User: How can a small helical protein grip a surface where nonpolar side chains lie among charged ones, which are costly to shield from water? The target is a CENP-V/GFA domain-containing protein.

Target sequence: MDNPIHEGGCRCGRLRFRLRSDPVLTIACHCRGCQRMTASAFSLGALHPTASFEVVSGETLVGGLHGPAEHIHCSYCLSWIYTRPTLAAGVVFVRPTMLDHPDAFTPFVEFATSEKLPWAFTPAKRRFAGFPSREEFAALLPDYAIHAREAAG

Starting binder sequence: NDEETMKQLEREIKEYAKENNIDVVELTIAFEIMVMDGDYSAEELLEKFREFKKVIKKSREEN

Here is the predicted structure of the unmutated complex.
């Protein structure tokens, strides 16, 4: 990867990864599964083209909930690094808190707010009580892109 | 024909991306998600993209 714009790694430092892109969507998911997997109020996710993502060192394993989506962890410290979703080929969900500089990865959309802890708030501009349909999910990407341009300007 | 229709689709994607300051690659990824549920003809894809623009507008206004 010639010139990464984001770098990150697991808590123990053994696993390192790089991204050559900014995210195409940022998400906070409040579902009970994400609460359990993170031991927190919600998971954070950043959607990136798979081609822009690379694990550069360290060993991985599939953990968390085993199913068609694969949740990839550091094999030693079990930090949740990214997820390969089944919904969309060509994209991965990266966990922004694993980035060296996560500050700019503010969630744009919240999912599963019907399951949220009542005190857990985010500055997200979009929200769903459950999960969006495929069409709604697809539309969030250009919605996010336009929002990000307006905020930068 | 299919080739001409696909060129028209490509033009409309590029025009929309330019008008809204969106990276063409990012918009293309989103549209691929929109149409991943089936095998569509070139004319169906063009119609789907025009529909997709309306869904994007709705996302920006309602959520």
């Amino acid at each position: 990867m010639d010139n990464p714009i984001h770098e990150g790694g697991c808590r123990c430092g053994r696993l390192r990864f790089r991204l050559r892109s900014d995210p195409v969507l940022t998400i906070a998911c409040h579902c009970r599964g994400c609460q359990r997997m993170t031991a927190s109020a919600f998971s954070l996710g950043a959607l990136h083209p798979t081609a822009s993502f690379e694990v550069v060192s360290g060993e991985t394993l599939v953990g968390g909930l085993h199913g068609p989506a694969e949740h990839i962890h550091c094999s030693y410290c079990l930090s949740w690094i990214y997820t390969r979703p089944t919904l969309a080929a060509g994209v991965v969900f990266v966990r922004p808190t694993m980035l060296d500089h996560p500050d700019a990865f503010t969630p744009f959309v919240e999912f599963a707010t019907s399951e949220k802890l009542p005190w857990a708030f985010t500055p997200a501009k979009r929200r769903f009580a459950g999960f969006p349909s495929r069409e709604e999910f697809a539309a969030l990407l250009p919605d996010y892109a336009i929002h990000a341009r307006e905020a930068a300007g | 024909n299919d080739e001409e229709t696909m060129k028209q689709l490509e033009r409309e994607i590029k025009e929309y991306a330019k008008e809204n300051n969106i990276d063409v690659v990012e918009l293309t990824i989103a549209f691929e998600i929109m149409v991943m549920d089936g095998d569509y003809s070139a004319e169906e894809l063009l119609e789907k993209f025009r529909e997709f623009k309306k869904v994007i507008k709705k996302s920006r206004e309602e959520n």

Advisor: It must cover the nonpolar surface while leaving the charges solvated or paired. Here a target helix presents Ala138, Ala139, Leu141, Pro142 and Ile146 amid Arg134, Glu135, Asp143 and Arg149. All structures and outcomes we discuss are model predictions, not experimental findings. Each round compares a variant with the parent, the best design so far.

User: Binder Ser59, in helix 3, hydrogen-bonds to target Asp143 and makes a backbone hydrogen bond with target Arg126. Good or bad for binding: Ser59→Lys?

Advisor: Bad, by prediction, so the starting design remains the parent. The variant cannot be placed reliably on the target. Lysine might seem a natural partner for aspartate, but it may be too long for this spot.

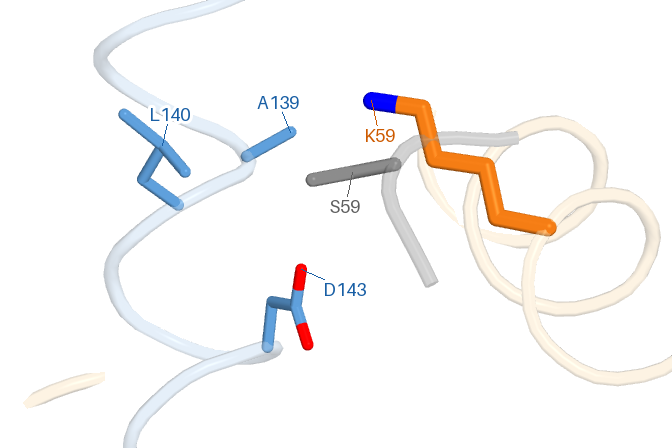
Ser59→Lys overlaid on the parent's pose, with the old side chain gray, the new one orange and target Ala139, Leu140 and Asp143 blue. Each close-up shows one of several predicted models, with close polar atoms joined by dashes; the description keeps to bonds found in a majority of the models.

User: Binder Met36, in a loop, rests against target Leu87, Ala88 and Arg134. Explain what Met36→Ala does to binding.

Advisor: It greatly enhances predicted binding and is carried forward. Alanine only grazes the same residues, which suggests that accommodating methionine costs more than its contacts return.

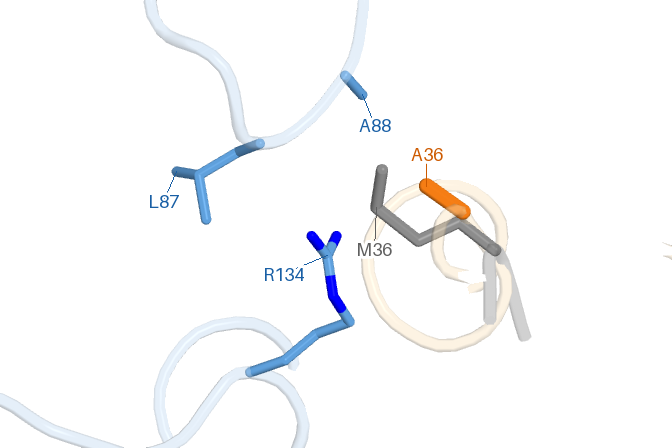
Met36→Ala beside target Leu87, Ala88 and Arg134.

User: Binder Asn20, in helix 1, touches target Ile146, and binder Ala30, in helix 2, meets target Leu141 and Pro142. Claim: Asn20→Tyr with Ala30→Trp binds better than the parent. Agree or disagree?

Advisor: Disagree; it is predicted to bind far worse, and no dependable bound arrangement emerges. Tryptophan plausibly overfills alanine's space against the target helix, but the two substitutions cannot be judged separately.

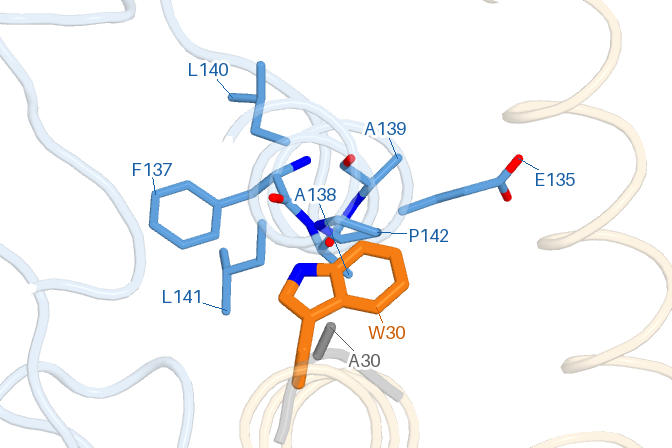
Ala30→Trp overlaid on the parent's pose near target Ala138, Leu141 and Pro142.

User: The binder's loop residue Ile22 lies against target Pro142 and Ile146. Is Ile22→Asn good or bad for binding?

Advisor: Bad, with a large predicted loss. The new contacts are uncertain, but a polar amide is probably a poor cover for these nonpolar side chains.

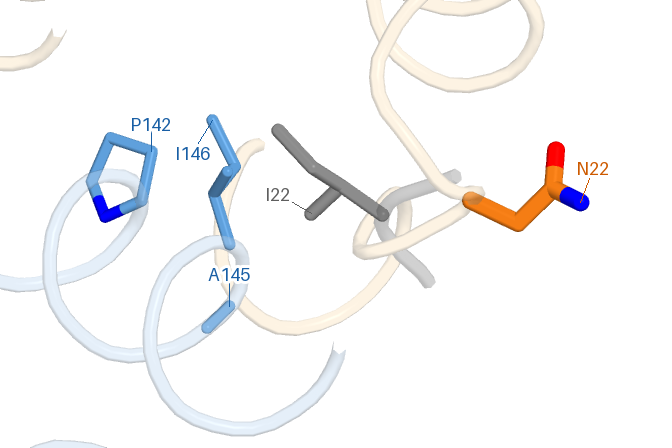
Ile22→Asn overlaid on the parent's pose near target Pro142, Ala145 and Ile146.

User: In the same loop, binder Asn21 leans on target Arg149. What does Asn21→Gly do to binding?

Advisor: It leaves predicted binding about unchanged, so the parent stays. Glycine makes a backbone hydrogen bond with target Arg149, suggesting that the asparagine side chain is dispensable.

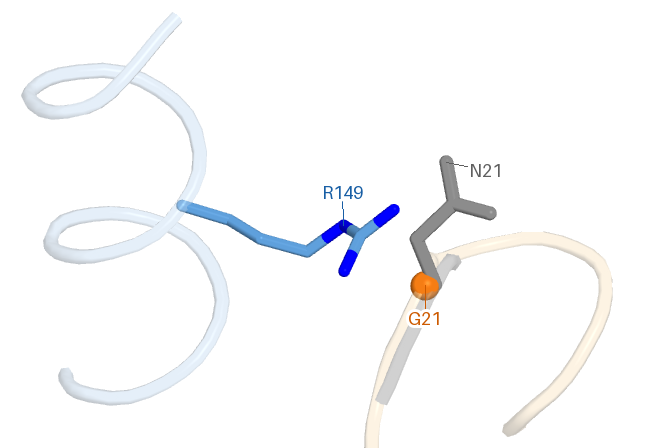
Asn21→Gly beside target Arg149.

User: Binder Ile29, in helix 2, contacts target Pro49. Claim: Ile29→Val makes a better binder. Agree or disagree?

Advisor: Disagree; computed binding is much worse. Valine touches target Leu141 instead. Binder Ala36 gains contact with target Ala88, but binder Asn20 loses target Ile146, and binder Leu27 and Phe52 lose target Pro142. Isoleucine's extra carbon may be needed to reach the strand bearing Pro49.

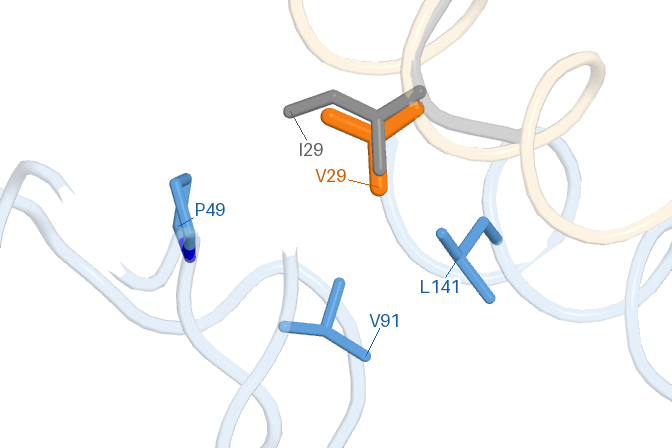
Ile29→Val among target Pro49, Val91 and Leu141.

User: In the current parent, binder Ser59 touches target Ala139 as well as bonding to target Arg126 and Asp143. Good or bad in this setting: Ser59→Lys?

Advisor: Bad, this time by a wide predicted margin. Again there is no trustworthy placement, consistent with lysine crowding a position that serine fits.

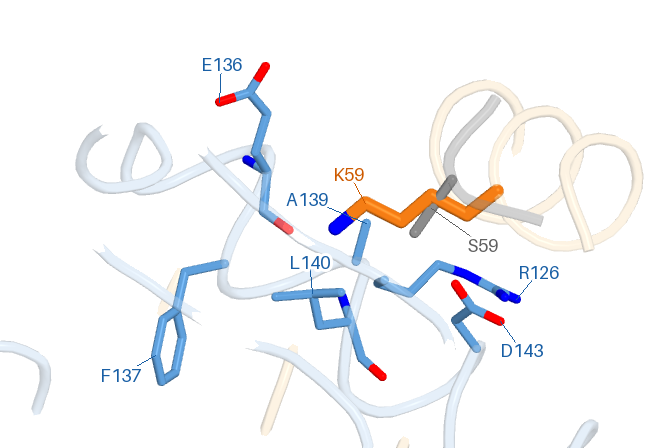
Ser59→Lys overlaid on the parent's pose near target Arg126, Ala139 and Asp143.

User: Return to binder Ile22, over target Pro142 and Ile146. Explain what Ile22→Arg does.

Advisor: It severely impairs modelled binding and leaves the binder's position unresolved. Arginine's long stem evidently cannot stand in for isoleucine. Together with the asparagine result, this points to a need for a nonpolar side chain.

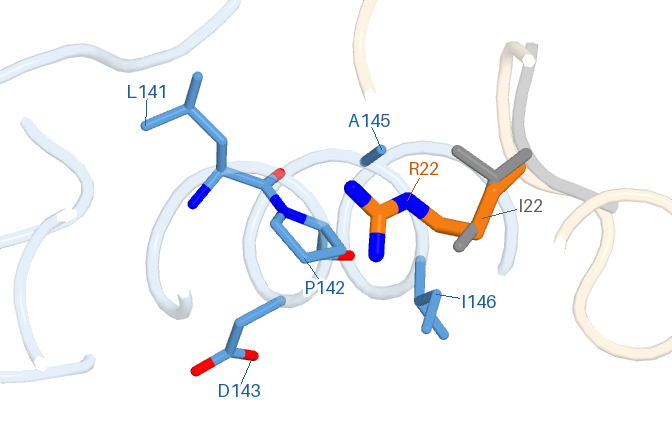
Ile22→Arg overlaid on the parent's pose near target Pro142, Asp143 and Ile146.

User: The binder's loop residue Asp37 touches target Arg134, while binder Ser59 meets target Arg126, Ala139 and Asp143. Claim: Asp37→Trp with Ser59→Lys beats the parent. Do you agree?

Advisor: No; the pair is expected to bind far worse, with no reliable complex to inspect. The lysine is damaging alone, so this round says little about tryptophan.

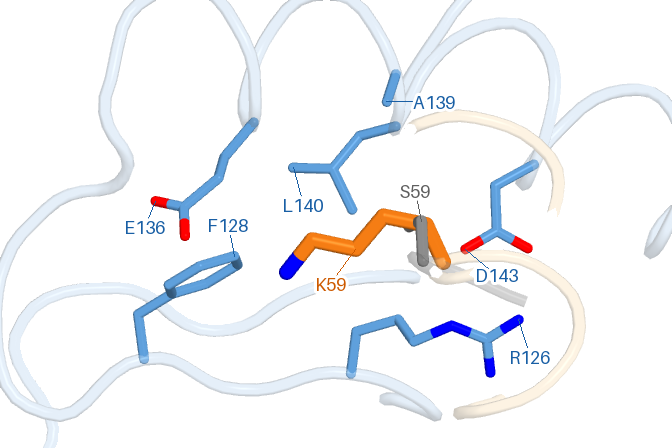
Ser59→Lys overlaid on the parent's pose near target Arg126, Phe128 and Asp143.

User: Binder Glu26, in helix 2, sits against target Val24. Good or bad for binding: Glu26→Ser?

Advisor: Good; the predicted gain is large, and this becomes the parent. Serine lightly brushes target Val24, Leu141 and Ala145. Binder Asn21 gains a hydrogen bond to target Arg149, and binder Ile29 and Ala36 settle against target Leu141 and Ala88, respectively. Binder Asn20 leaves target Ile146, and binder Leu27 and Phe52 leave target Pro142. Removing a long, charged side chain from nonpolar surroundings is the likely benefit.

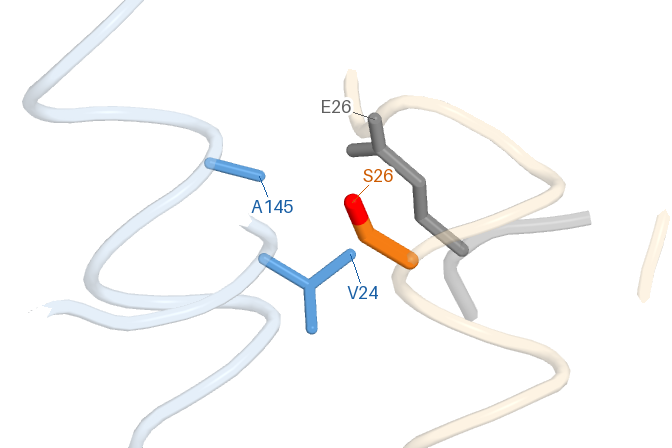
Glu26→Ser beside target Val24 and Ala145.

User: Binder Val55, in helix 3, now rests on target Glu135. How does Val55→Asn affect binding?

Advisor: It sharply impairs predicted binding. Asparagine keeps no consistent contact with the target, perhaps because its short amide prefers water to the surface that valine covers.

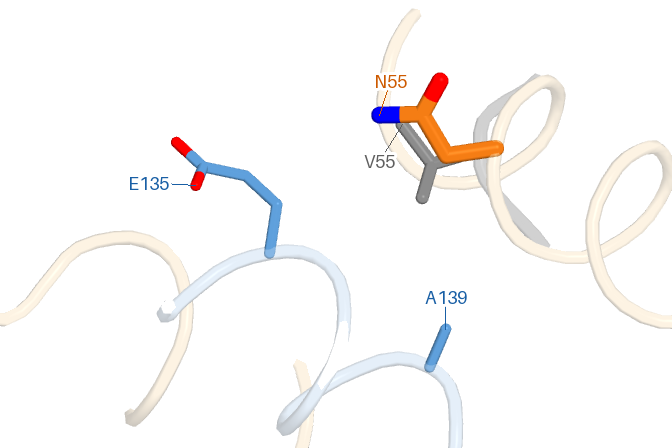
Val55→Asn near target Glu135 and Ala139.

User: Binder Ser26 only skims target Val24, Leu141 and Ala145. Claim: Ser26→Asn improves on the parent. Agree or disagree?

Advisor: Disagree; they are predicted to be about equal, and serine stays. Asparagine fits against all three and hydrogen-bonds to the backbones of target Val24 and Leu141. Those bonds may merely repay the cost of stripping water from the amide.

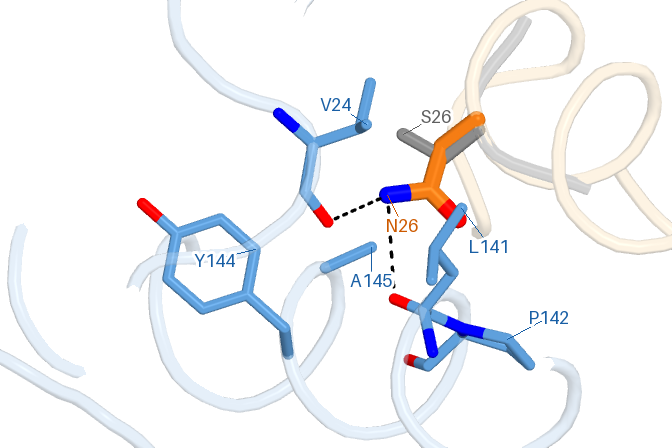
Ser26→Asn among target Val24, Leu141 and Ala145.

User: Binder Asp37 lies against target Arg134. Is Asp37→Tyr good or bad?

Advisor: Bad; computed binding falls steeply. Tyrosine instead touches target Ala88 and hydrogen-bonds to the backbone of target Ala89. These contacts apparently cannot make up for losing a negative charge near the arginine.

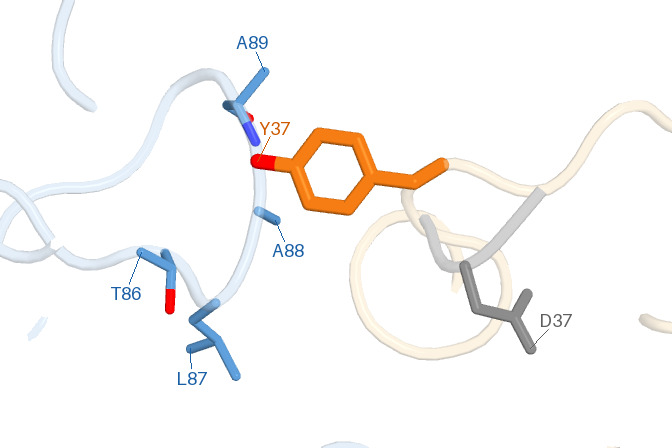
Asp37→Tyr near target Ala88 and Ala89, with the parent overlaid on the variant's pose.

User: Binder Ala36 contacts target Ala88. Explain what Ala36→Glu does.

Advisor: It leaves expected binding essentially unchanged, and alanine stays. Glutamate touches the same target residue. Since this longer side chain is tolerated, size alone probably does not explain methionine's disadvantage.

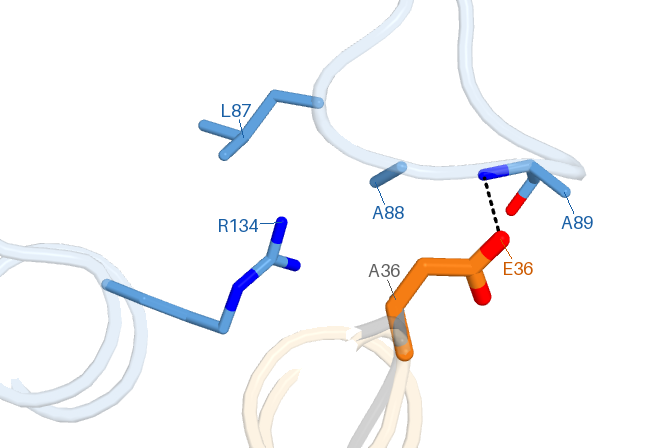
Ala36→Glu near target Leu87, Ala88 and Arg134.

User: Binder Ile22 covers target Pro142 and Ile146, while binder Ser59 now just grazes target Ala139. Claim: Ile22→Val with Ser59→Glu binds better. Agree or disagree?

Advisor: Disagree; the prediction is far worse. The binder shifts, leaving valine faintly touching target Arg134 and glutamate without a stable partner. Binder Asn21 loses its hydrogen bond to target Arg149, and binder Arg60 leaves target Ile146. Reduced nonpolar coverage, repulsion from target Asp143, or both could be responsible.

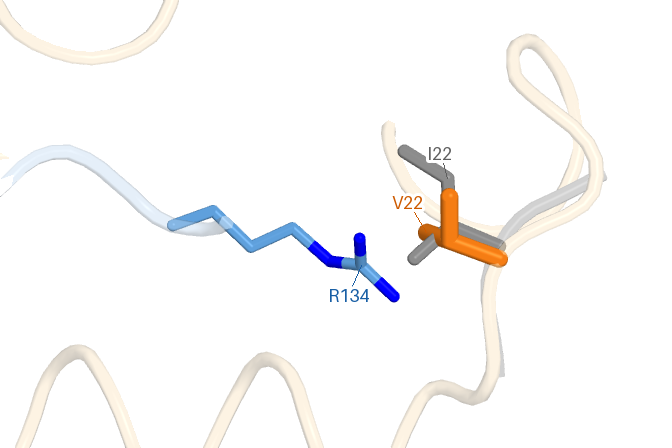
Ile22→Val near target Arg134, with the parent overlaid on the variant's pose.

User: Binder Phe52, in helix 3, covers target Ala138 and Ala139. Good or bad for binding: Phe52→Tyr?

Advisor: Bad, with a large modelled loss. Tyrosine keeps contact with target Ala138 and hydrogen-bonds to its backbone, but loses target Ala139. Fitting a hydroxyl into this nonpolar patch may displace the ring.

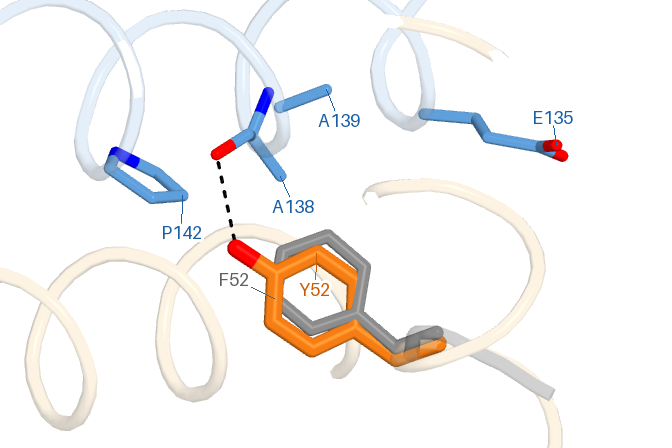
Phe52→Tyr beside target Ala138, Ala139 and Pro142.

User: Binder Asn21 touches and hydrogen-bonds to target Arg149, and binder Met34, in helix 2, contacts target Glu135. What do Asn21→Gly and Met34→Tyr do together?

Advisor: They enhance predicted binding, and both are carried forward. Glycine only brushes target Ile146 and Arg149, tyrosine spans target Glu135 and Ala138, and binder Asn63 gains a hydrogen bond to target Arg126. The ring's broader coverage may help, since glycine alone is neutral in an earlier parent, but tyrosine is never tested alone.

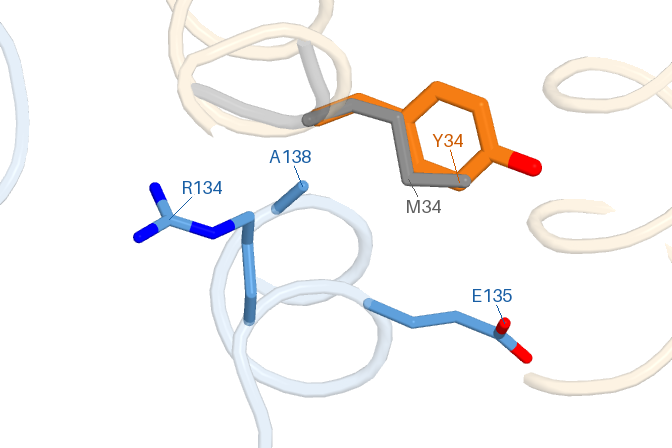
Met34→Tyr beside target Arg134, Glu135 and Ala138.

User: In the binder's loops, Asp23 skims target Ala145, and Ala36 skims target Leu87, Ala88 and Arg134. Claim: Asp23→Pro with Ala36→Gly beats the parent. Do you agree?

Advisor: No; computed binding is about equal, so neither is kept. Proline still grazes target Ala145, and glycine grazes only target Arg134. Binder Ile29 loses target Val24, and binder Tyr34 loses target Ala138. Both replaced side chains seem peripheral, though opposing effects could cancel.

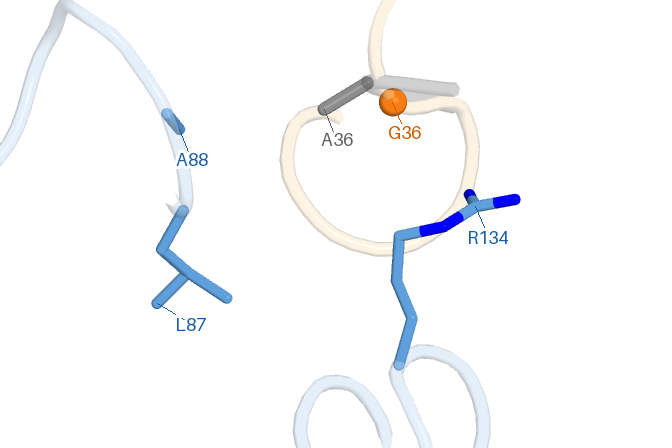
Ala36→Gly near target Leu87, Ala88 and Arg134.

User: Binder Ser26 lightly touches target Val24, Leu141 and Ala145, and binder Val55 rests on target Glu135. Good or bad: Ser26→Val with Val55→His?

Advisor: Neither, by prediction, so the parent stays. Both new residues keep their predecessors' contacts. Binder Asn20, Ile22 and Leu27 gain target Ile146, Ala145 and Pro142, respectively, while binder Ile29 loses target Val24 and Leu141, and binder Ile33 loses a backbone hydrogen bond with target Arg134. Histidine may be tolerated because, unlike asparagine, it still reaches target Glu135.

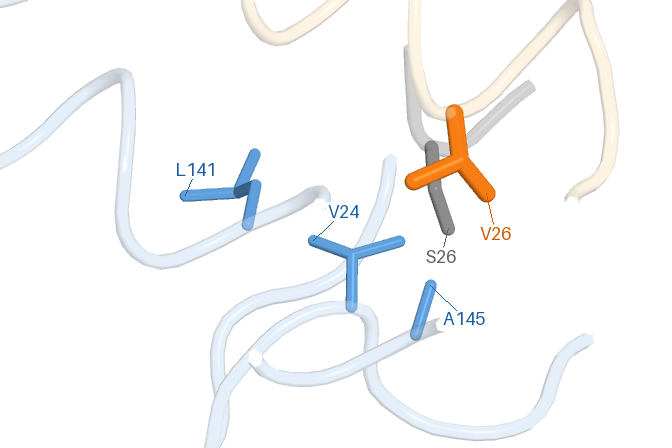
Ser26→Val among target Val24, Leu141 and Ala145.

User: Which design ranks best overall?

Advisor: The one carrying Asn21→Gly, Glu26→Ser, Met34→Tyr and Met36→Ala. It is predicted to bind far better than the start, with a confidently modelled interface.

Its sequence: NDEETMKQLEREIKEYAKENGIDVVSLTIAFEIYVADGDYSAEELLEKFREFKKVIKKSREEN

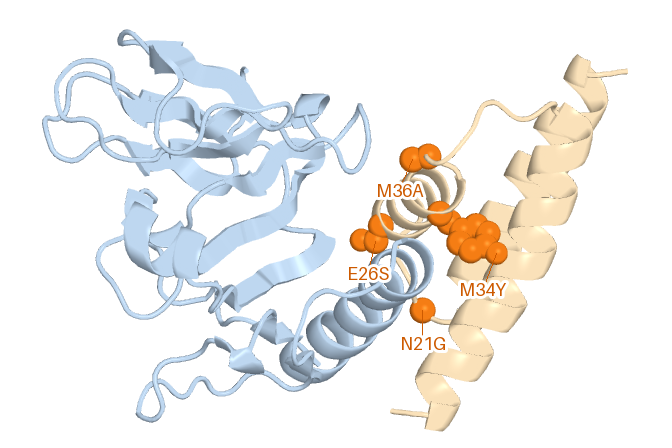
The final complex, with the target pale blue, the binder pale orange and side chains that differ from the start as orange spheres.

User: What does this target want from a binder?

Advisor: The predictions favor a closely fitted nonpolar core: binder Ile22 on target Pro142 and Ile146, binder Ile29 on target Val24, Pro49 and Leu141, and binder Phe52 on target Ala138 and Ala139. Binder Ala30, Ile33 and Ile56 complete it, though none is varied alone.

Around that core, they favor binder Asp37 beside target Arg134, a small polar Ser59 bonding to target Asp143, and a side chain at binder position 55, such as valine, that holds contact with target Glu135. Binder Tyr34 is favored in combination with Gly21. Binder position 26 suits compact, uncharged residues, while position 36 accepts alanine, glutamate or, in a paired substitution, glycine.

In the binder, they disfavor polar residues at 22, glutamate at 26, methionine at 36, tyrosine at 37, asparagine at 55, lysine at 59 and possibly bulk at 30. Even removing a carbon at 29 or adding a hydroxyl at 52 carries a large predicted cost, so preserving the core's fit appears to matter more than adding hydrogen bonds.